# Substitutions in a nanobody directed at SdhE

A valine on a helix, with acidic residues about a turn away on either side, lay at the center of the site studied here. The target was the FAD assembly factor SdhE from Legionellales, possibly a single domain of it, and the binder was a 125-residue nanobody.

Target sequence: MSESESFGLQQVRWMARRGMLELDLLFNRFVDAHFLSLSIEEQVCLVDLLQEQDTTLYDWFFSTQQPEREDFVSLVSKIKHVQSV

Starting nanobody: QVQLVESGGGSVQAGGSLRLSCAASGSTASDYHIGWFRQAPGKEREGVAALITNVGLAYYADSVKGRFTVSLDNAKNTVYLQMNSLKPEDTALYYCAAGRRGRTEILKPSGYDYWGQGTQVTVSA

Computed backbone of the complex, before any changes:
């Protein structure tokens, strides 16, 4: 991978770094593999999602809680399914 | 509430460049998605460029990719649209707009809550 990264993608990778190992691995893998193939709306949604606190994100990904935003529900589901394969 | 004031419009010959400014006041521009839209007479307002200001991600309409660049100067609380290689079909009234977090339709007017008054860009052959 010798291609130049955009400033924005570097910022998203930085936002994907988390204080909890489970979240850190989940988001780094997803961003590295899938971010550029997401639609514009999904990319904007992911940027919003990554601004949530670790404890909230942990509950959405690894517990029984669901977000109120329907686009968050869809994106959380997509991330979980991609990582499960 | 954020207020937006566009400037930098004018007349230029085809192939020329202009830089539009969108000065934000009342709030910090980096708290919003900032979009540039344009409307030619008889046409619908269309998205031209958008910037996710806190991340630096930029999106462009296909018709302007490679020619236009959007950027933010946090110190001046101002978003810029650099327009290069201008064509007569770029002639329009240009608006900046600000959308709150949770708006994901960043190249459509529905993604935006606050609008400037517009600045005219005229490109002659």
């Amino acid at each position: 991978m010798s291609e130049s990264e955009s400033f924005g993608l570097q910022q998203v990778r930085w936002m994907a770094r988390r204080g909890m190992l489970e979240l850190d691995l989940l988001f780094n893998r997803f961003v590295d593999a899938h971010f550029l193939s997401l639609s514009i709306e999904e990319q904007v949604c992911l940027v919003d999602l990554l601004q949530e606190q670790d404890t909230t994100l942990y509950d959405w990904f690894f517990s029984t809680q669901q977000p109120e935003r329907e686009d968050f529900v869809s994106l959380v589901s997509k991330i979980k399914h991609v990582q499960s394969v | 509430q954020v207020q937006l004031v566009e400037s930098g419009g004018g007349s230029v010959q085809a192939g020329g460049s202009l830089r539009l400014s969108c000065a934000a006041s009342g709030s910090t521009a980096s708290d919003y998605h900032i979009g540039w839209f344009r409307q030619a007479p008889g046409k619908e307002r269309e998205g031209v460029a958008a910037l996710i200001t806190n991340v630096g991600l930029a999106y462009y309409a296909d018709s302007v990719k490679g020619r236009f660049t959007v950027s933010l100067d946090n110190a001046k609380n101002t978003v810029y649209l650099q327009m290069n290689s201008l064509k007569p079909e770029d002639t329009a009234l240009y608006y900046c707009a600000a959308g709150r977090r949770g708006r994901t339709e960043i190249l459509k007017p529905s993604g935006y809550d606050y609008w400037g008054q517009g600045t005219q860009v005229t490109v002659s052959a």

Nothing was tested at the bench, so all structures and changes in binding are computed predictions. Residues are numbered sequentially along each chain, without an antibody scheme.

In the starting model, the central valine, target Val44, was covered by binder Ile52 from CDR2 and by Thr104 and Ile106 from CDR3. The rest of CDR2 extended toward target Gly8, Gln11 and Met15, while CDR3 faced the flanking acids, target Glu41 and Asp48. Each design carried one substitution in the binder and was compared with the parent, the best design up to that point.

## R101Y

R101Y, in CDR3, was predicted to destabilize the complex. Like the arginine, the tyrosine lay against target Asp48, and it added contact with target Arg69 and a hydrogen bond to Glu52. However, binder Gly102 lost its backbone hydrogen bond to Asp48, and binder Val55 lost contact with target Gln11. Removing a positive charge from this acidic surface probably outweighed the gains.

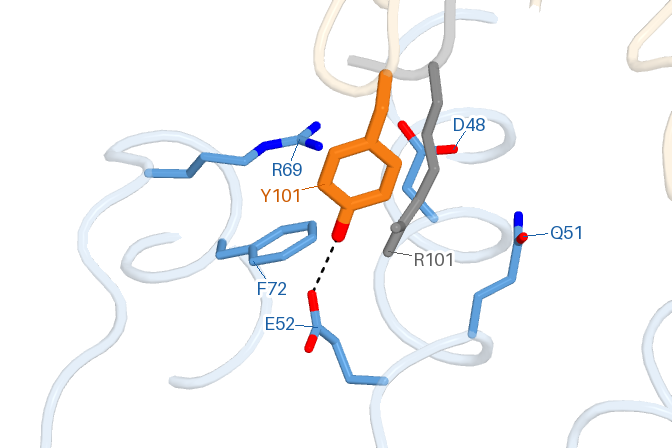
R101Y near target Asp48, Glu52 and Arg69, with the old side chain in gray, the new one in orange and target residues in blue. Only one of the repeated predictions is pictured each time, with dashes for its possible hydrogen bonds; the text follows the consensus of the predictions, so the two can differ.

## Y59Q

With Y59Q in CDR2, the modelled interface deteriorated sharply. The tyrosine had rested on target Ile40 and Gln43 and hydrogen-bonded to the latter, whereas the variant could not be placed reliably. Glutamine can also form hydrogen bonds, so the missing feature may have been the broad aromatic ring.

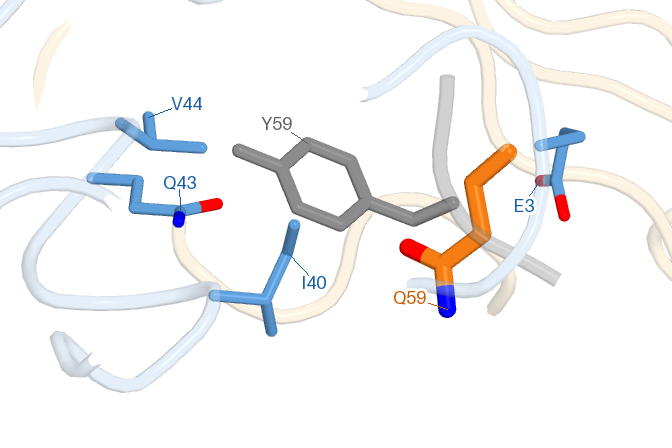
Y59Q with target Ile40, Gln43 and Val44.

## E105P

The CDR3 substitution E105P was computed to be highly unfavorable. It removed a negative charge close to target Glu41, which should relieve repulsion, yet no dependable binding mode emerged. Proline restricts the backbone and may have distorted the loop between binder Thr104 and Ile106.

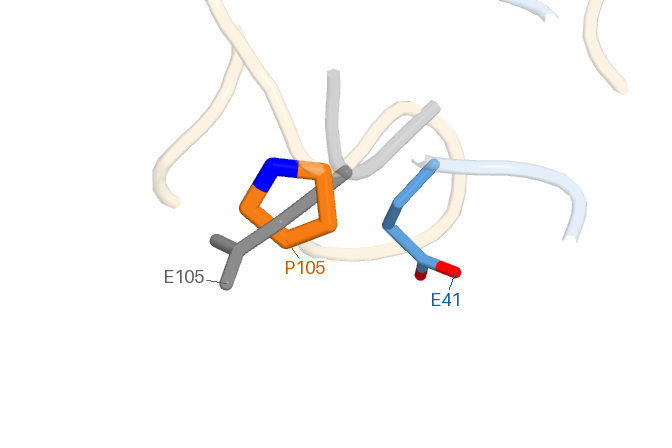
E105P beside target Glu41.

## T104Y

Predicted binding was reduced by T104Y. The tyrosine kept the threonine's contacts with target Glu41, Val44 and Cys45 and reached further, hydrogen-bonding to Arg69 and Asp71. Meanwhile, binder Asn54 in CDR2 lost its hydrogen bond to target Gln51, suggesting that the bulky ring shifted the fit elsewhere.

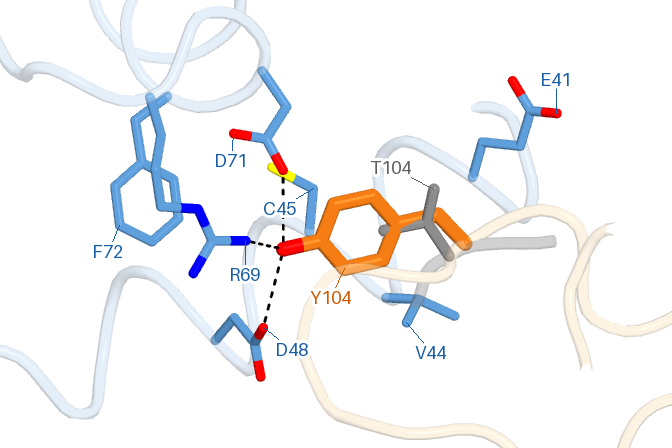
T104Y among target Glu41, Val44, Cys45, Arg69 and Asp71.

## I52P

I52P was predicted to be severely damaging. The CDR2 isoleucine had covered target Val44, and with proline the complex had no well-defined arrangement. Proline offers less nonpolar reach and lacks a backbone NH, so both packing and loop shape may have suffered.

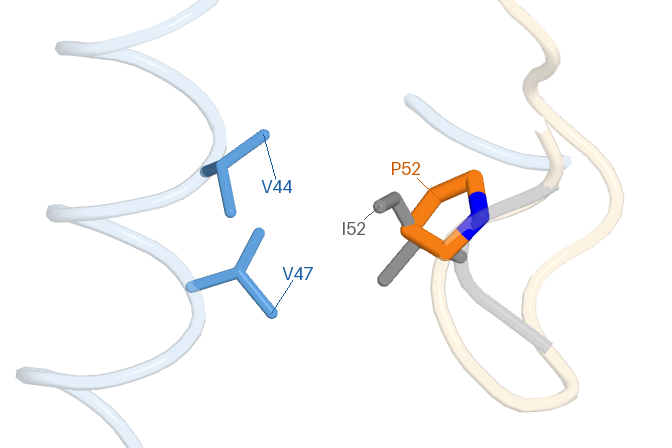
I52P overlaid on the parent's pose, with target Val44 and Val47.

## I106E

The modelled interface deteriorated greatly with I106E. Isoleucine had sat against target Ile40 and Val44, but no convincing pose was found for the glutamate variant. Burying a charge against these hydrocarbon side chains would be costly, which probably explained the result.

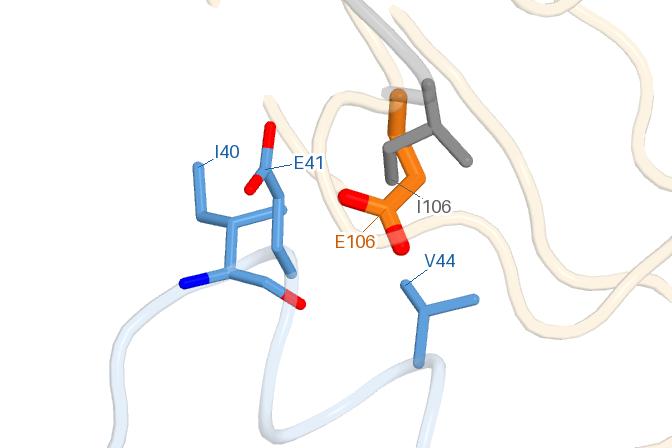
I106E overlaid on the parent's pose, with target Ile40, Glu41 and Val44.

## L57R

In CDR2, L57R was predicted to destabilize the complex strongly. The leucine had lain over target Gly8 and Phe35, while the arginine variant's position on the target was unresolved. A large, charged group appeared ill suited to this mostly nonpolar surface.

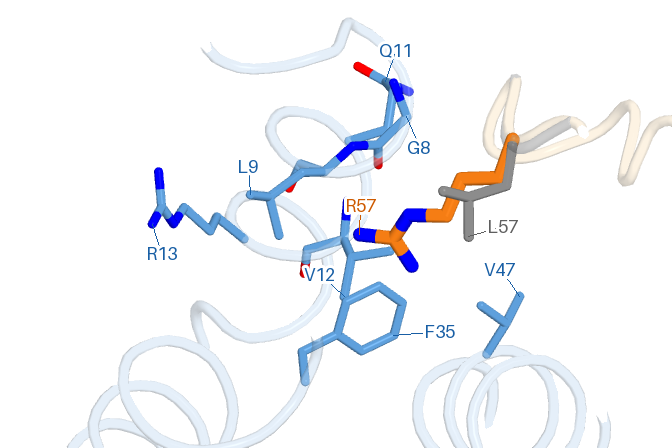
L57R overlaid on the parent's pose, with target Gly8, Val12, Arg13 and Phe35.

## H33R

H33R, in CDR1, was predicted to stabilize the complex. The histidine had made no persistent contact, whereas the longer, positively charged arginine formed a salt bridge with target Asp48. Binder Tyr59 also gained contact with target Val44. The new charge pair was the likeliest source of the benefit, and this design became the parent.

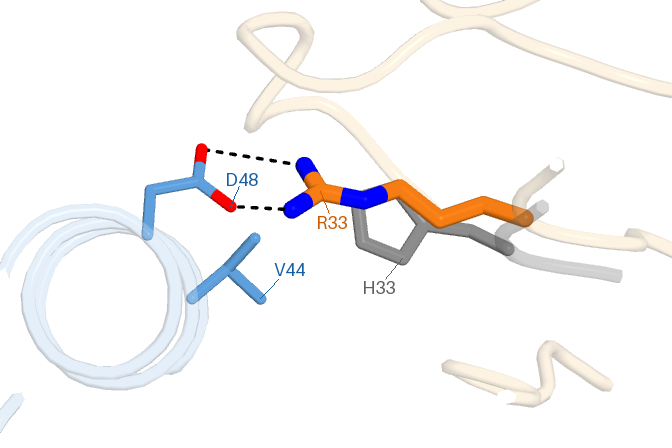
H33R with target Val44 and Asp48.

## N54Y

Predicted binding fell steeply with N54Y in CDR2. The asparagine's hydrogen bond to target Gln51 gave way to one between the tyrosine and target Asp48. The exchange alone did not explain so large a loss, although the ring may have crowded the acid already paired with binder Arg33.

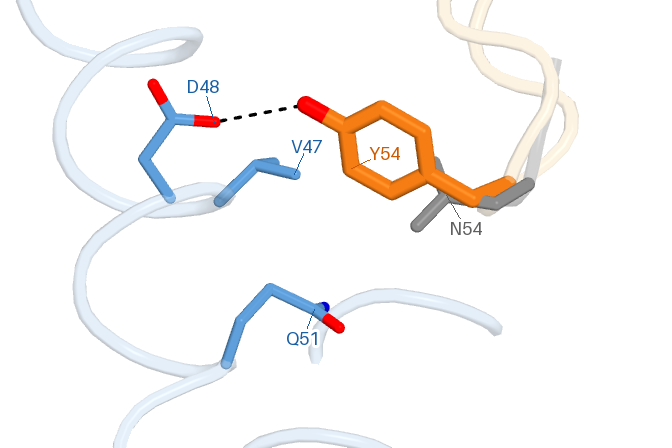
N54Y with target Val47, Asp48 and Gln51.

## T104E

T104E was computed to be unfavorable. The glutamate still touched target Glu41, but it gave up the threonine's packing on Val44 and Cys45 and brought its charge close to target Asp71. Binder Tyr59 also lost target Val44, and binder Ile106 lost target Ile40. Repulsion and looser nonpolar packing probably both contributed.

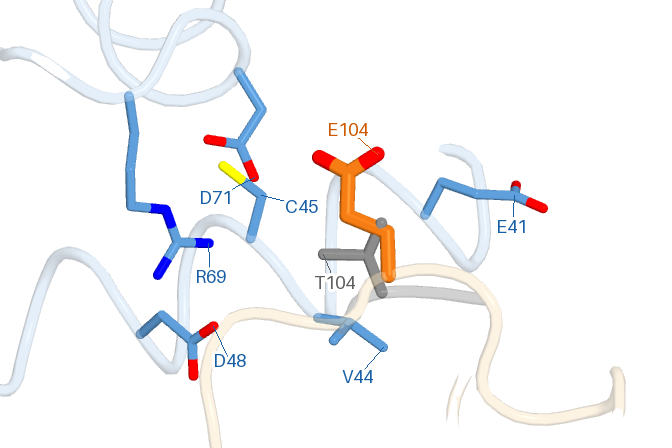
T104E near target Glu41, Val44, Cys45 and Asp71.

## R33I

R33I was predicted to be highly damaging. Isoleucine could not replace the salt bridge to target Asp48, and the variant lacked a credible pose. Because the original histidine had supported a pose without that bridge, a branched, nonpolar side chain may also have been a poor fit in itself.

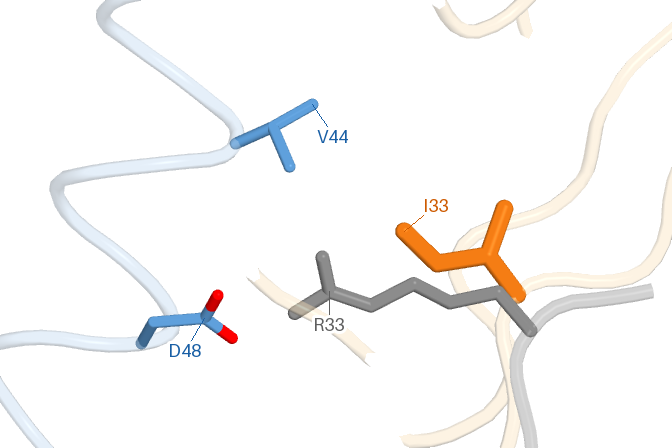
R33I with target Val44 and Asp48.

## T104G

The modelled interface deteriorated markedly with T104G. Where threonine had packed against target Glu41, Val44 and Cys45, glycine only grazed Glu41, and binder Ile106 lost contact with target Ile40. Removing the side chain probably left a gap and made the loop more flexible.

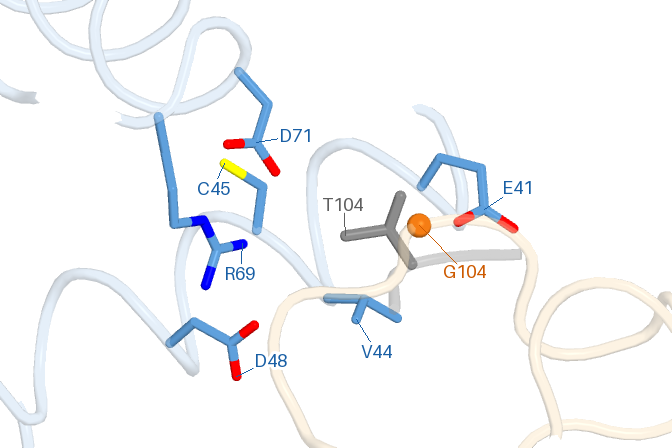
T104G with target Glu41, Val44 and Cys45.

## T104D

T104D was computed to be very unfavorable. Aspartate is close to threonine in size, yet the contacts with target Glu41, Val44 and Cys45 gave way to an uncertain placement of the binder. Together, the variants at this position suggested a need for a compact, uncharged side chain that still fills the space.

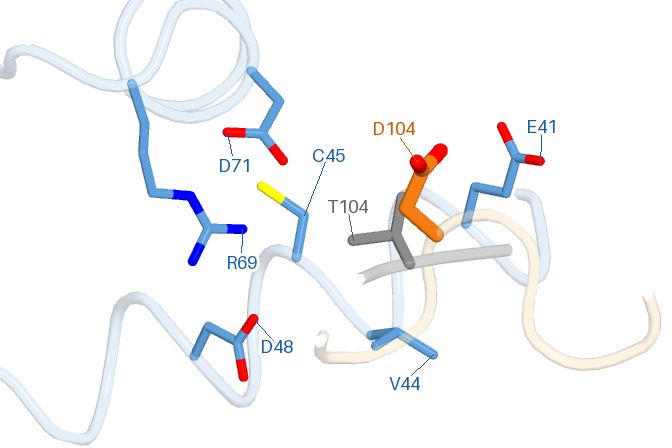
T104D overlaid on the parent's pose, with target Glu41, Val44, Cys45 and Asp71.

## R101I

R101I reduced predicted binding. In this parent, the arginine formed salt bridges with target Asp48 and Glu52 and hydrogen-bonded to the Asp48 backbone, despite lying near the positive target Arg69. Isoleucine hardly reached Asp48, and binder Gly102 lost its hydrogen bond to that residue. As with tyrosine, the missing positive charge was a likely cause.

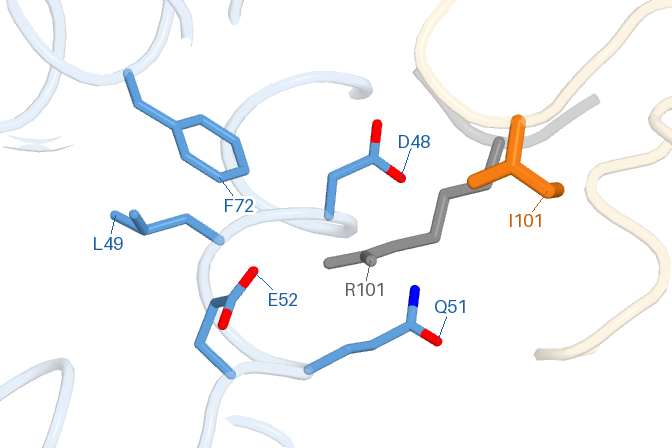
R101I with target Asp48, Gln51 and Glu52.

## R103Q

The CDR3 substitution R103Q was predicted to destabilize the complex. Both side chains made only marginal contact with target Val44, so direct contacts did not account for the result. The arginine may have offered longer-range attraction to the acidic site.

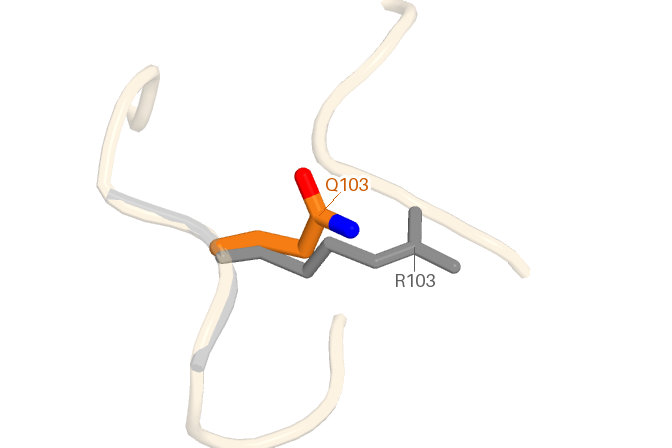
R103Q, with no target residue close enough to be drawn.

## Y112M

Y112M, late in CDR3, was predicted to be advantageous. Neither side chain contacted the target consistently. Elsewhere, binder Ile52 gained contact with target Val47, and binder Gly102 lost its hydrogen bond to target Asp48. These shifts offered no clear explanation, though an indirect effect on loop shape was possible. The design became the parent, carrying H33R and Y112M.

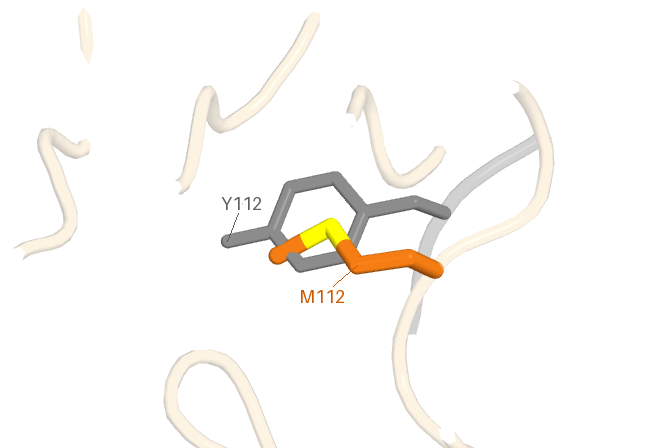
Y112M, with no target residue within drawing range.

## L57M

The modelled interface improved with L57M. In this parent, leucine touched target Gly8, Gln11 and Val47; methionine kept these contacts and added Val12. Binder Ala58 gained a backbone hydrogen bond to target Ser4, although binder Ile52 lost target Val47. Methionine probably suited the surface by offering flexible reach without the charge of arginine. L57M was carried forward with the earlier gains.

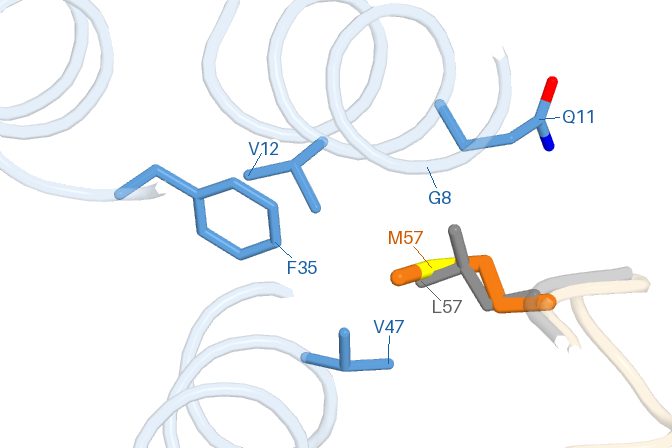
L57M among target Gly8, Gln11, Val12 and Val47.

## G102P

G102P, in CDR3, was computed to be unfavorable. Glycine had only brushed target Asp48, Arg69 and Asp71, whereas proline packed on Arg69 and made a backbone hydrogen bond to it. Despite this and other added packing, the hydrogen bond from binder Ala58 to target Ser4 disappeared. A stiffer loop may have altered how the whole nanobody sat.

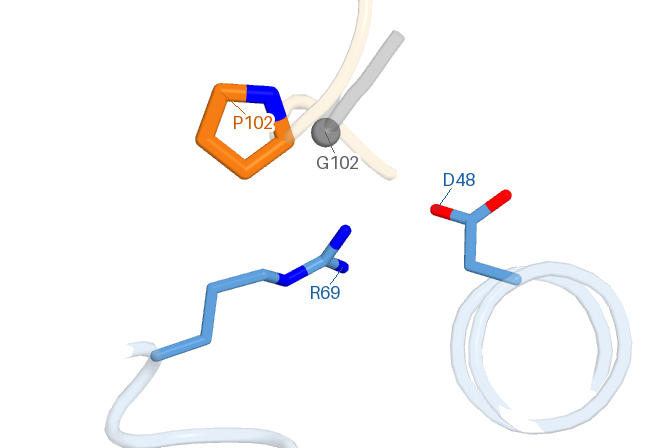
G102P with target Asp48 and Arg69.

## I106R

Predicted binding was greatly reduced by I106R. The isoleucine had packed on target Val44, and the arginine variant could not be positioned with confidence. Since glutamate had fared similarly, the position appeared to need a nonpolar side chain and to reject either charge.

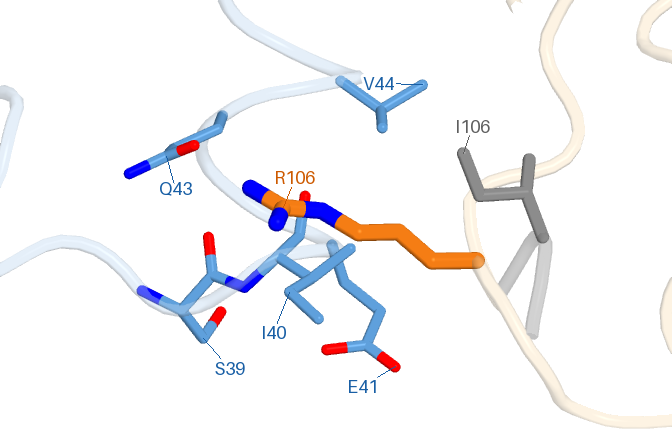
I106R overlaid on the parent's pose, with target Ile40, Glu41 and Val44.

## The final design

The best design combined H33R, L57M and Y112M. Its predicted binding was greatly improved over the start, and its interface was modelled with confidence.

Final nanobody: QVQLVESGGGSVQAGGSLRLSCAASGSTASDYRIGWFRQAPGKEREGVAALITNVGMAYYADSVKGRFTVSLDNAKNTVYLQMNSLKPEDTALYYCAAGRRGRTEILKPSGMDYWGQGTQVTVSA

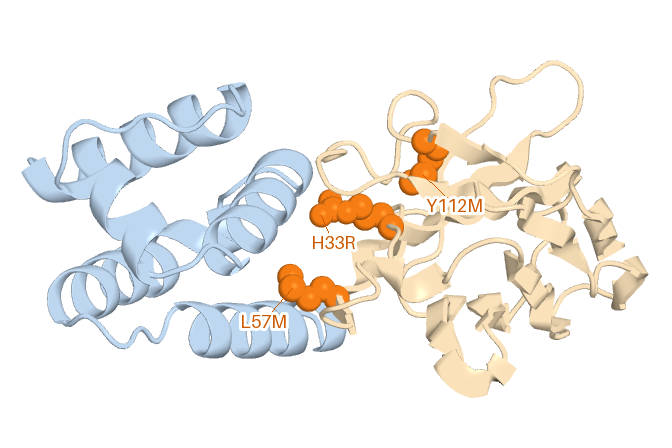
The final complex, with the target in pale blue, the binder in pale orange and the side chains that differ from the start as orange spheres.

## What the target wants from a binder

The predictions favored a nonpolar center. Target Val44 was covered by binder Ile52, Ile106 and the compact, uncharged Thr104, while the aromatic Tyr59 lay on target Ile40 and hydrogen-bonded to Gln43. Toward target Gly8, Gln11, Val12 and Val47, binder position 57 did best with flexible, nonpolar methionine. Nearby, binder Val55 packed on target Met15 and Val47, and the small, polar Asn54 hydrogen-bonded to target Gln51.

At the acidic flanks, the predictions favored positive charge. Binder Arg33 and Arg101 both paired with target Asp48, and binder Lys108, which was never varied, formed a salt bridge with target Glu41. Away from close contact, arginine was preferred to glutamine at binder position 103 and methionine to tyrosine at 112, for uncertain reasons.

The predictions argued against either charge at binder position 106, arginine at 57, acids or glycine at 104, tyrosine at 54 or 104, and proline at 52, 102 or 105. They also disfavored giving up the ring at 59 or the arginines at 33 and 101. Extra contacts alone were a poor guide, since several designs that gained them lost interactions elsewhere and were predicted to bind less well.